Student: The site centres on a leucine lying among acidic residues at the end of a helix. It belongs to the ribonuclease P protein component of Lactobacillus helveticus, and the binder is a nanobody.

The target sequence is: MRKSYRVKSEKDFQQVFESGNSVANRAFVIYKVEKPENKHFRVGISVGKKVGHTAVARNRLKRYIRAVIDEEKLEIDPQVDFLIITRPYARNFDMVKVRKNLLHALALAHIIEEMPDEVEEN

The starting nanobody is: EVQLLESGGGEVQPGGSLRLSCAASGFTLSDGATHWYRQAPGKQREWVSTIWRSGITLYAESVKGRFTISRDNAKNTLYLQMSSLRAEDTAVYYCARRRRRYGEPAVWGQGTLVTVKP

A model of the two together, with the target as the first chain:
């Protein structure tokens, strides 16, 4: 995932978090702010110590999440900044579980087109 | 049923222009992203352009400045205006939409052939 697609500053992260526009499923919380001036989306990813006890575990989940975003980048609304907050239920998820649950959460947030055959909700 | 139907392909001289159309049924184009792809003989299908719900557009570097994607929401039709055509633009052109169910193949049209004569 290219660096220009990342929410990097703590100030930008906090702005999206404080917007109050969020949705969740069991594995992820998605915060979203509309950015009509954006040429492409920006995404911030948080994996806390309750989700992964080691840096290796946390970085593995971040890699899986980035891979899903890279796969979906042509589908993601370019006029948003959003945060992906990982919940403890996602602990030890493999790539398949990350993809399924993250795409469901992104659809709930209207960051990607709704997928009416999704089988899980919060 | 979700369907995409491309038209407007043909033979053209280098430097010429063509306008491709993609008529959509079973879904609304303006509700999501829709894409143009192309496949030259013996090559993998490659991305050409995307238009998002917002109307923002993006182009592959090889076509930037020469191709314009657009849509007509009233006709539920996607367009690709191609100009300054080159021999390397010879390909079957497809429009595509992500299937609503994750893991399903994208919805593709049948394709329309563009031949740029040497």
């Amino acid at each position: 995932m290219r660096k220009s697609y990342r929410v990097k500053s703590e100030k930008d992260f906090q702005q999206v978090f404080e917007s109050g526009n969020s949705v969740a499923n069991r594995a992820f919380v998605i915060y979203k702010v509309e950015k009509p001036e954006n040429k492409h989306f920006r995404v911030g990813i948080s994996v806390g110590k309750k989700v992964g006890h080691t840096a290796v575990a946390r970085n593995r989940l971040k890699r899986y999440i980035r891979a899903v975003i890279d796969e979906e980048k042509l589908e993601i609304d370019p006029q948003v900044d959003f945060l992906i907050i990982t919940r403890p239920y996602a602990r030890n998820f493999d790539m398949v579980k990350v993809r399924k649950n993250l795409l469901h959460a992104l659809a709930l947030a209207h960051i990607i087109e709704e997928m009416p055959d999704e089988v899980e909700e919060n | 049923e979700v369907q995409l139907l491309e038209s407007g392909g043909g033979e053209v001289q280098p430097g010429g222009s063509l306008r491709l159309s993609c008529a959509a049924s079973g879904f609304t184009l303006s509700d999501g992203a829709t894409h143009w792809y192309r496949q030259a003989p013996g090559k993998q299908r490659e991305w050409v352009s995307t238009i998002w719900r917002s109307g923002i557009t993006l182009y592959a570097e090889s076509v930037k400045g020469r191709f314009t994607i657009s849509r007509d929401n009233a006709k539920n039709t996607l367009y690709l205006q191609m100009s300054s055509l080159r021999a390397e633009d010879t390909a079957v052109y497809y429009c595509a939409r992500r299937r609503r169910r994750y893991g399903e193949p994208a919805v593709w049209g049948q394709g329309t052939l563009v031949t740029v004569k040497p």

How do they meet?

Tutor: All structures and binding changes here are computed from modelled interfaces, not measured. Numbering runs sequentially along each chain, without an antibody scheme. That leucine, target L74, lies against binder H35 in CDR1, W47 in the framework and W52 in CDR2. Around it, binder R53, R97 and R98 form salt bridges with target D77, E113 and E72, respectively.

Student: What happens with H35W and I56Y?

Tutor: The design is predicted to bind far more weakly, so the start remains the current lead. Binder H35 hydrogen-bonds to target E75 beside L74, while I56 in CDR2 rests on target P78 and Q79. Larger aromatic side chains may not fit, but there is no reliable model of the new complex to show which is responsible.

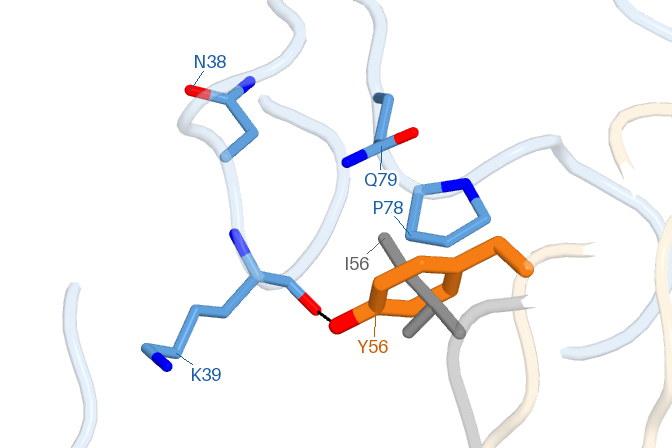
Binder I56Y is shown near target N38, K39, P78 and Q79, with the old side chain gray, the new one orange and target residues blue. These views use one predicted model apiece and draw its polar contacts as dashes; some don't hold up in repeat predictions, and the text doesn't count them.

Student: And R97E with R98N, in CDR3?

Tutor: They are predicted to destabilize the complex greatly, and neither is kept. The arginines pair with target E113 and E72. Reversing one charge and removing the other plausibly suits this acidic surface poorly, although the altered binder cannot be placed with confidence.

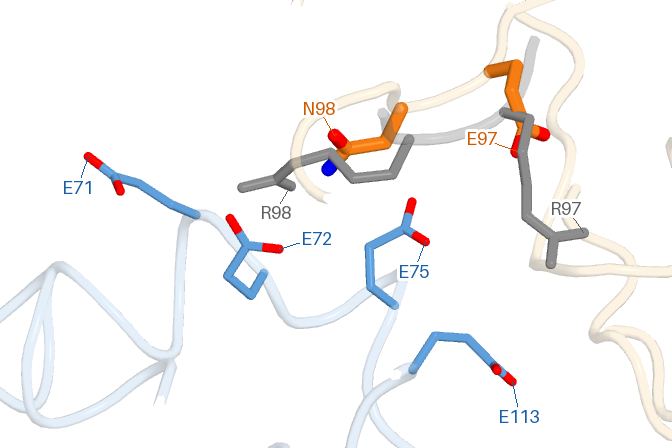
Binder R97E and R98N are shown with target E71, E72, E75 and E113.

Student: What about R100M and Y102L, further along that loop?

Tutor: This design is superior by the score and becomes the current lead. Binder R100 only grazes the target, whereas M100 lies against target L103 and E114. Binder position 102 moves from target L103 to K100. The nanobody also shifts, bringing its V2, F27 and R97 onto target M115. Added nonpolar contact may explain the gain, but neither substitution can be credited alone.

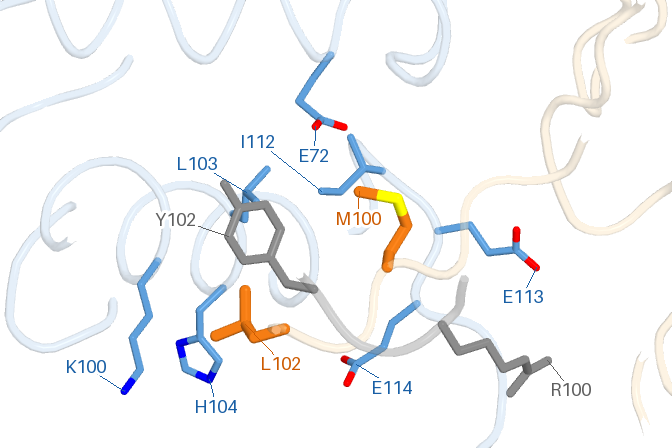
Binder R100M and Y102L appear near target K100, L103, H104 and E114, with the old binder overlaid on the new pose.

Student: How do S54Q and I56L fare in CDR2?

Tutor: Predicted binding is essentially unchanged, so the current lead stays. Binder S54 skims target Q79, while Q54 hydrogen-bonds to target D77. Binder L56 covers target P78 and Q79 as isoleucine does. The pose moves, adding a salt bridge from binder R99 to target E72 but losing the new M115 contacts, so gains and losses may cancel.

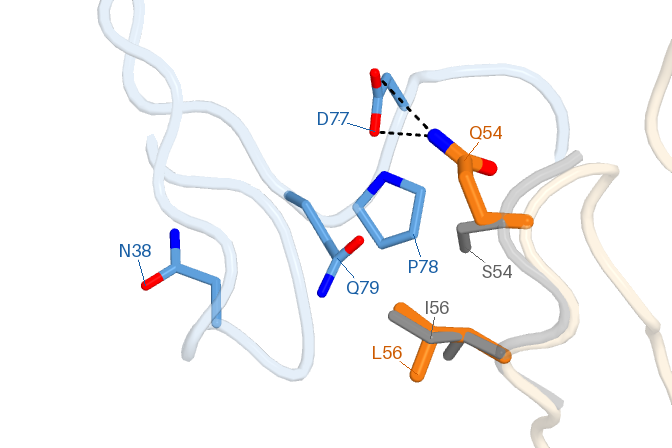
Binder S54Q and I56L are shown with target N38, D77, P78 and Q79.

Student: Suppose the substitutions are D31N, M100R and L102Y.

Tutor: That is probably a poorer predicted binder, and it is set aside. Position 31 in CDR1 hardly reaches target E113 either way. Binder R100 trades methionine's packing for a salt bridge with target E118 and a hydrogen bond to the D117 backbone. Binder Y102 lies along target R99, K100 and L103 and bonds to the V96 backbone. However, the shifted binder lifts V2, F27 and R97 off target M115, which may outweigh those additions.

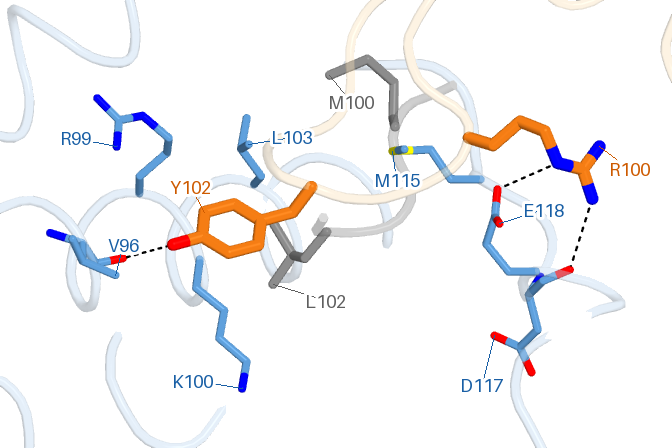
Binder M100R and L102Y appear near target V96, K100, L103, D117 and E118, with the old binder overlaid on the new pose.

Student: What do A33T, I56L and L102Y do together?

Tutor: They are predicted to strengthen binding, and all three pass into the current lead. Binder Y102 reaches target H104 as well as the K100 that leucine contacts, so its ring may span that helix better. Position 33 in CDR1 stays at the fringe of target L74 and E75, while binder L56 keeps target P78 but leaves Q79. Their separate contributions are unresolved.

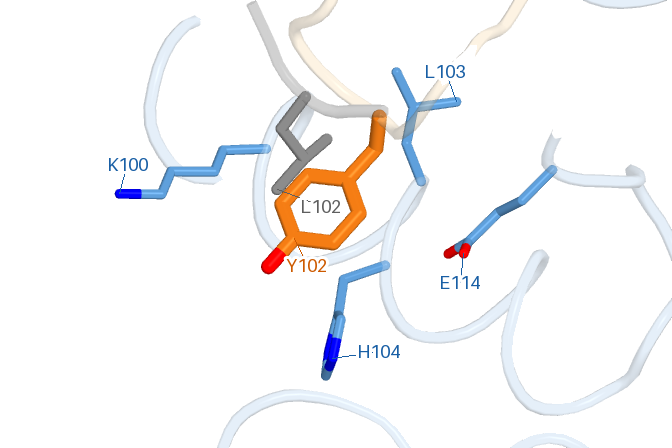
Binder L102Y is shown with target K100, L103, H104 and E114.

Student: How about R99T, M100Y and Y102K?

Tutor: By the score it is about level, and the current lead is retained. Binder T99, like R99, makes only glancing contact, and Y100 gives up the packing that M100 now has on target M115 and D117. Binder K102 leaves the helix for a salt bridge with target D117. In the shifted pose, binder R53, R97 and R98 find new acidic partners, perhaps compensating for lost packing.

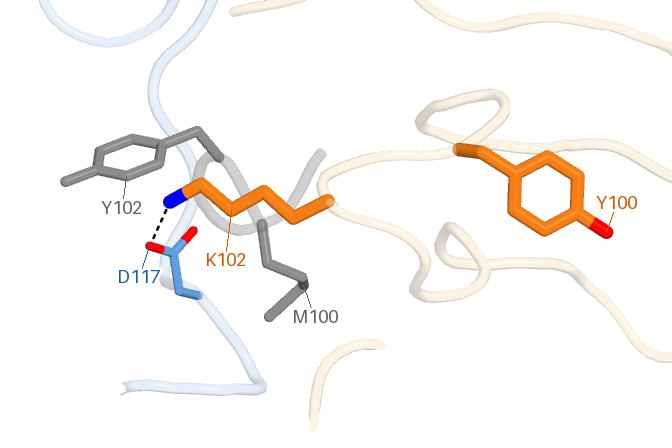
Binder M100Y and Y102K appear with target D117, with the old binder overlaid on the new pose.

Student: What follows from R53I and R99G?

Tutor: Binding is predicted to weaken sharply, so both are dropped. In the current lead, R53 of CDR2 forms a salt bridge with target E113, which isoleucine cannot make. Binder R99 merely brushes target M115, but glycine could loosen CDR3. No dependable pose emerges to check either idea.

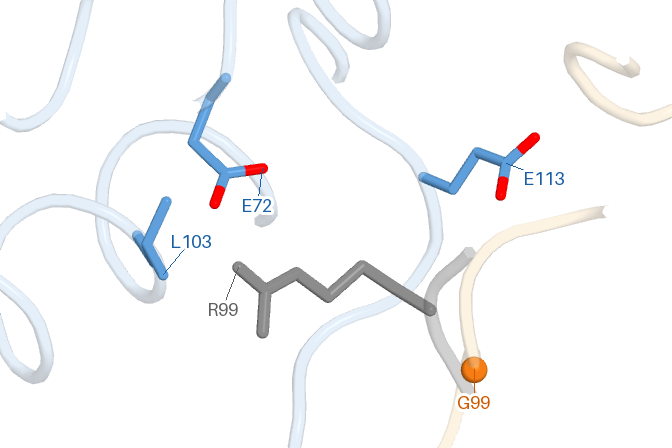
Binder R99G is shown with target E72, L103 and E113.

Student: And W52R with Y102R?

Tutor: That design is inferior by the score and is not carried forward. Binder W52 packs against target L74 and P78 and hydrogen-bonds to the backbone of L74 and I76. R52 leaves L74, bonding instead to the target's E75 backbone and pairing with E113. Binder R102 moves from the helix to target D117, and the shift takes binder F27 and R97 off target M115. The new polar contacts apparently fail to repay these losses.

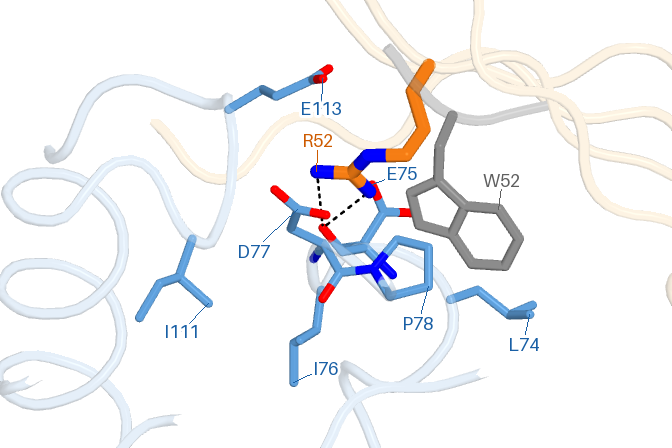
Binder W52R is shown with target L74, E75, I76, D77, P78 and E113.

Student: What does S54Q do alone?

Tutor: The design is predicted to bind slightly more tightly and becomes the current lead. Serine scarcely reaches target Q79, whereas the longer glutamine hydrogen-bonds to both D77 and Q79. Its earlier pairing with I56L brings a shifted pose and no net gain, so this small benefit seems to depend on the surrounding residues.

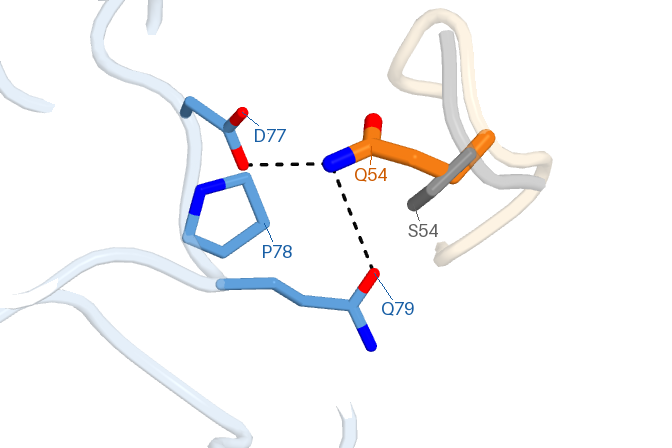
Binder S54Q is shown with target D77, P78 and Q79.

Student: What is the result of Q54F, L56Q and G103F?

Tutor: A much poorer predicted binder, which leaves the current lead in place. Binder F54 cannot keep the side-chain hydrogen bonds to target D77 and Q79, and Q56 puts a polar group where leucine meets target P78. G103 in CDR3 only just meets target L103, and a ring there might crowd the loop. These remain guesses, since the binder's placement is uncertain.

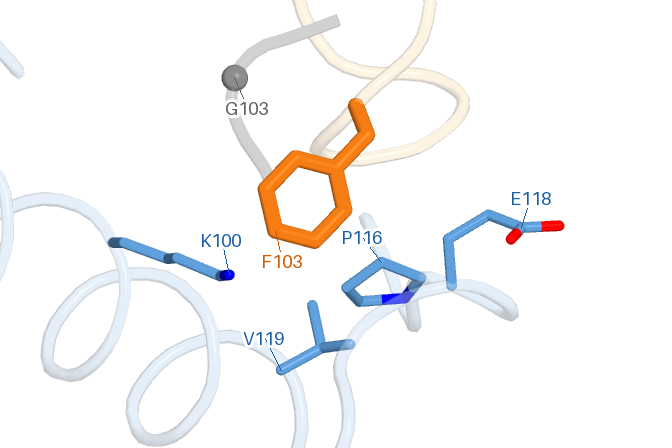
Binder G103F appears with target K100, P116, E118 and V119, with the old binder overlaid on the new pose.

Student: How do F27Y and T33K fare in CDR1?

Tutor: They are predicted to destabilize the complex severely and are discarded. Binder F27 rests on target M115, where an added hydroxyl might be awkward. Binder T33 sits close to target L74 and E75, and lysine may be too long there despite its complementary charge. Without a trustworthy pose, the cause stays open.

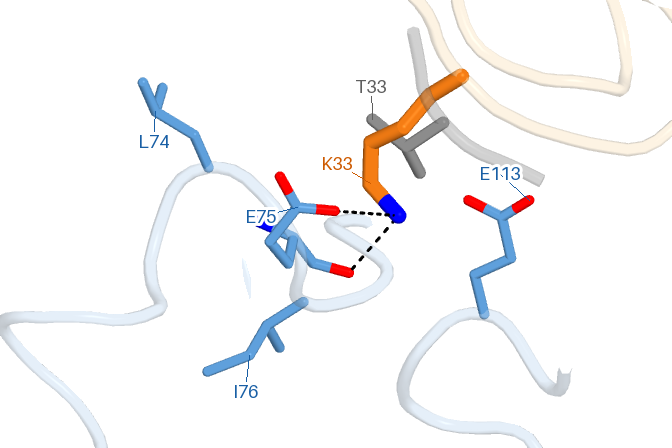
Binder T33K is shown with target L74, E75, I76 and E113.

Student: What about the reversions T33A and Q54S?

Tutor: Together they are predicted to weaken binding, so T33 and Q54 stay. Serine loses the hydrogen bonds to target D77 and Q79, and binder Y102 also comes away from target K100 and H104, despite gains elsewhere in CDR3. Binder position 33 remains marginal to target L74 and E75, so its contacts do not explain any share it has.

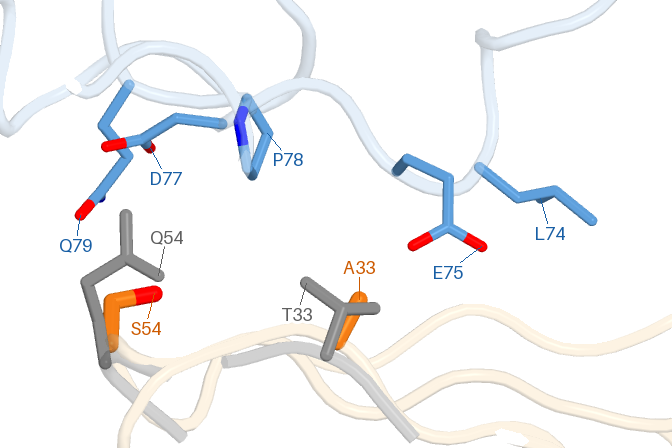
Binder T33A and Q54S are shown with target L74, E75, D77, P78 and Q79.

Student: And W52R by itself?

Tutor: It is far inferior by the score, so tryptophan is kept. Binder R52 pairs with target E113, bonds to the E75 and I76 backbone and still touches P78, but it loses L74. As the pose shifts, binder V2 and F27 leave target M115, and Q54 loses target D77. This isolated substitution suggests that the broad ring seats the nanobody in a way that another positive charge cannot.

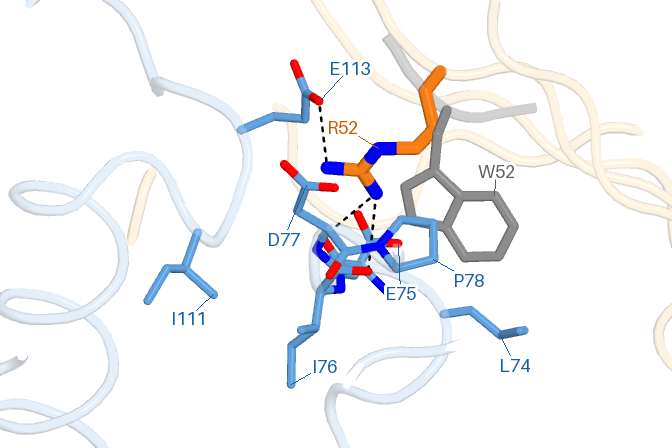
Binder W52R is drawn among target L74, E75, I76, D77, P78 and E113.

Student: What happens with Y102Q?

Tutor: The design is predicted to bind more weakly, and tyrosine stays. Binder Y102 lies on target K100 and H104 and hydrogen-bonds to H104. Glutamine turns to target E114 and D117, bonding to the latter, while binder V2 and F27 slip off target M115. Tyrosine probably helps hold this pose, although the design containing Y102K suggests that other changes can offset its loss.

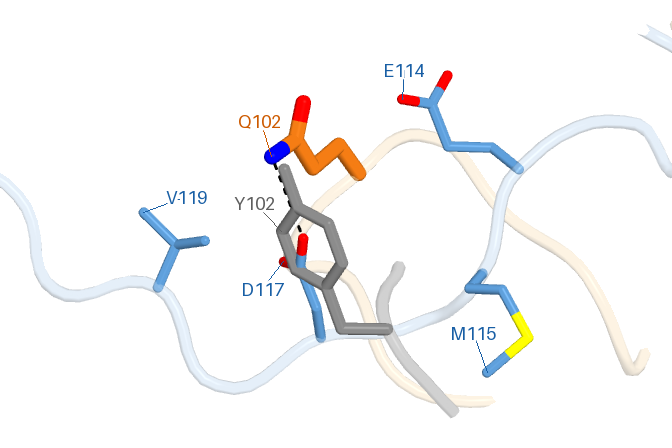
Binder Y102Q appears with target E114, M115, D117 and V119, with the old binder overlaid on the new pose.

Student: Which design is best overall?

Tutor: The one carrying A33T, S54Q, I56L and R100M, with Y102 restored. It is a far better predicted binder than the start, and confidence in its modelled interface is moderate.

Its sequence is: EVQLLESGGGEVQPGGSLRLSCAASGFTLSDGTTHWYRQAPGKQREWVSTIWRQGLTLYAESVKGRFTISRDNAKNTLYLQMSSLRAEDTAVYYCARRRMRYGEPAVWGQGTLVTVKP

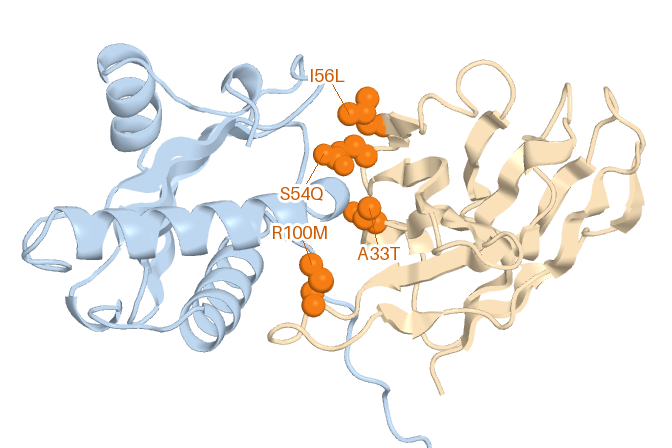
The whole final complex shows the target in pale blue and the binder in pale orange, with side chains that differ from the start as orange spheres.

Student: So what does this target want from a binder?

Tutor: The predictions favor tryptophan at binder position 52, spanning target L74 and P78, with binder H35 and W47 alongside. Nearby, binder Q54 offers an amide to target D77 and Q79 for a small gain, and an aliphatic residue at binder position 56 covers target P78. Binder R53 and R98 supply positive charge for target E113 and E72.

The favored pose also gathers binder V2, F27, R97, R99 and V107 around target M115, lays binder M100 against target E75, I112 and E114, and sets binder Y102 on target K100 and H104.

Combined substitutions argue, less specifically, against stripping out the salt-bridging arginines or adding much bulk at binder positions 33, 35, 54, 56 and 103. The clearest warning is against trading the rings at binder positions 52 and 102 for extra polar contacts alone, even on a surface this acidic.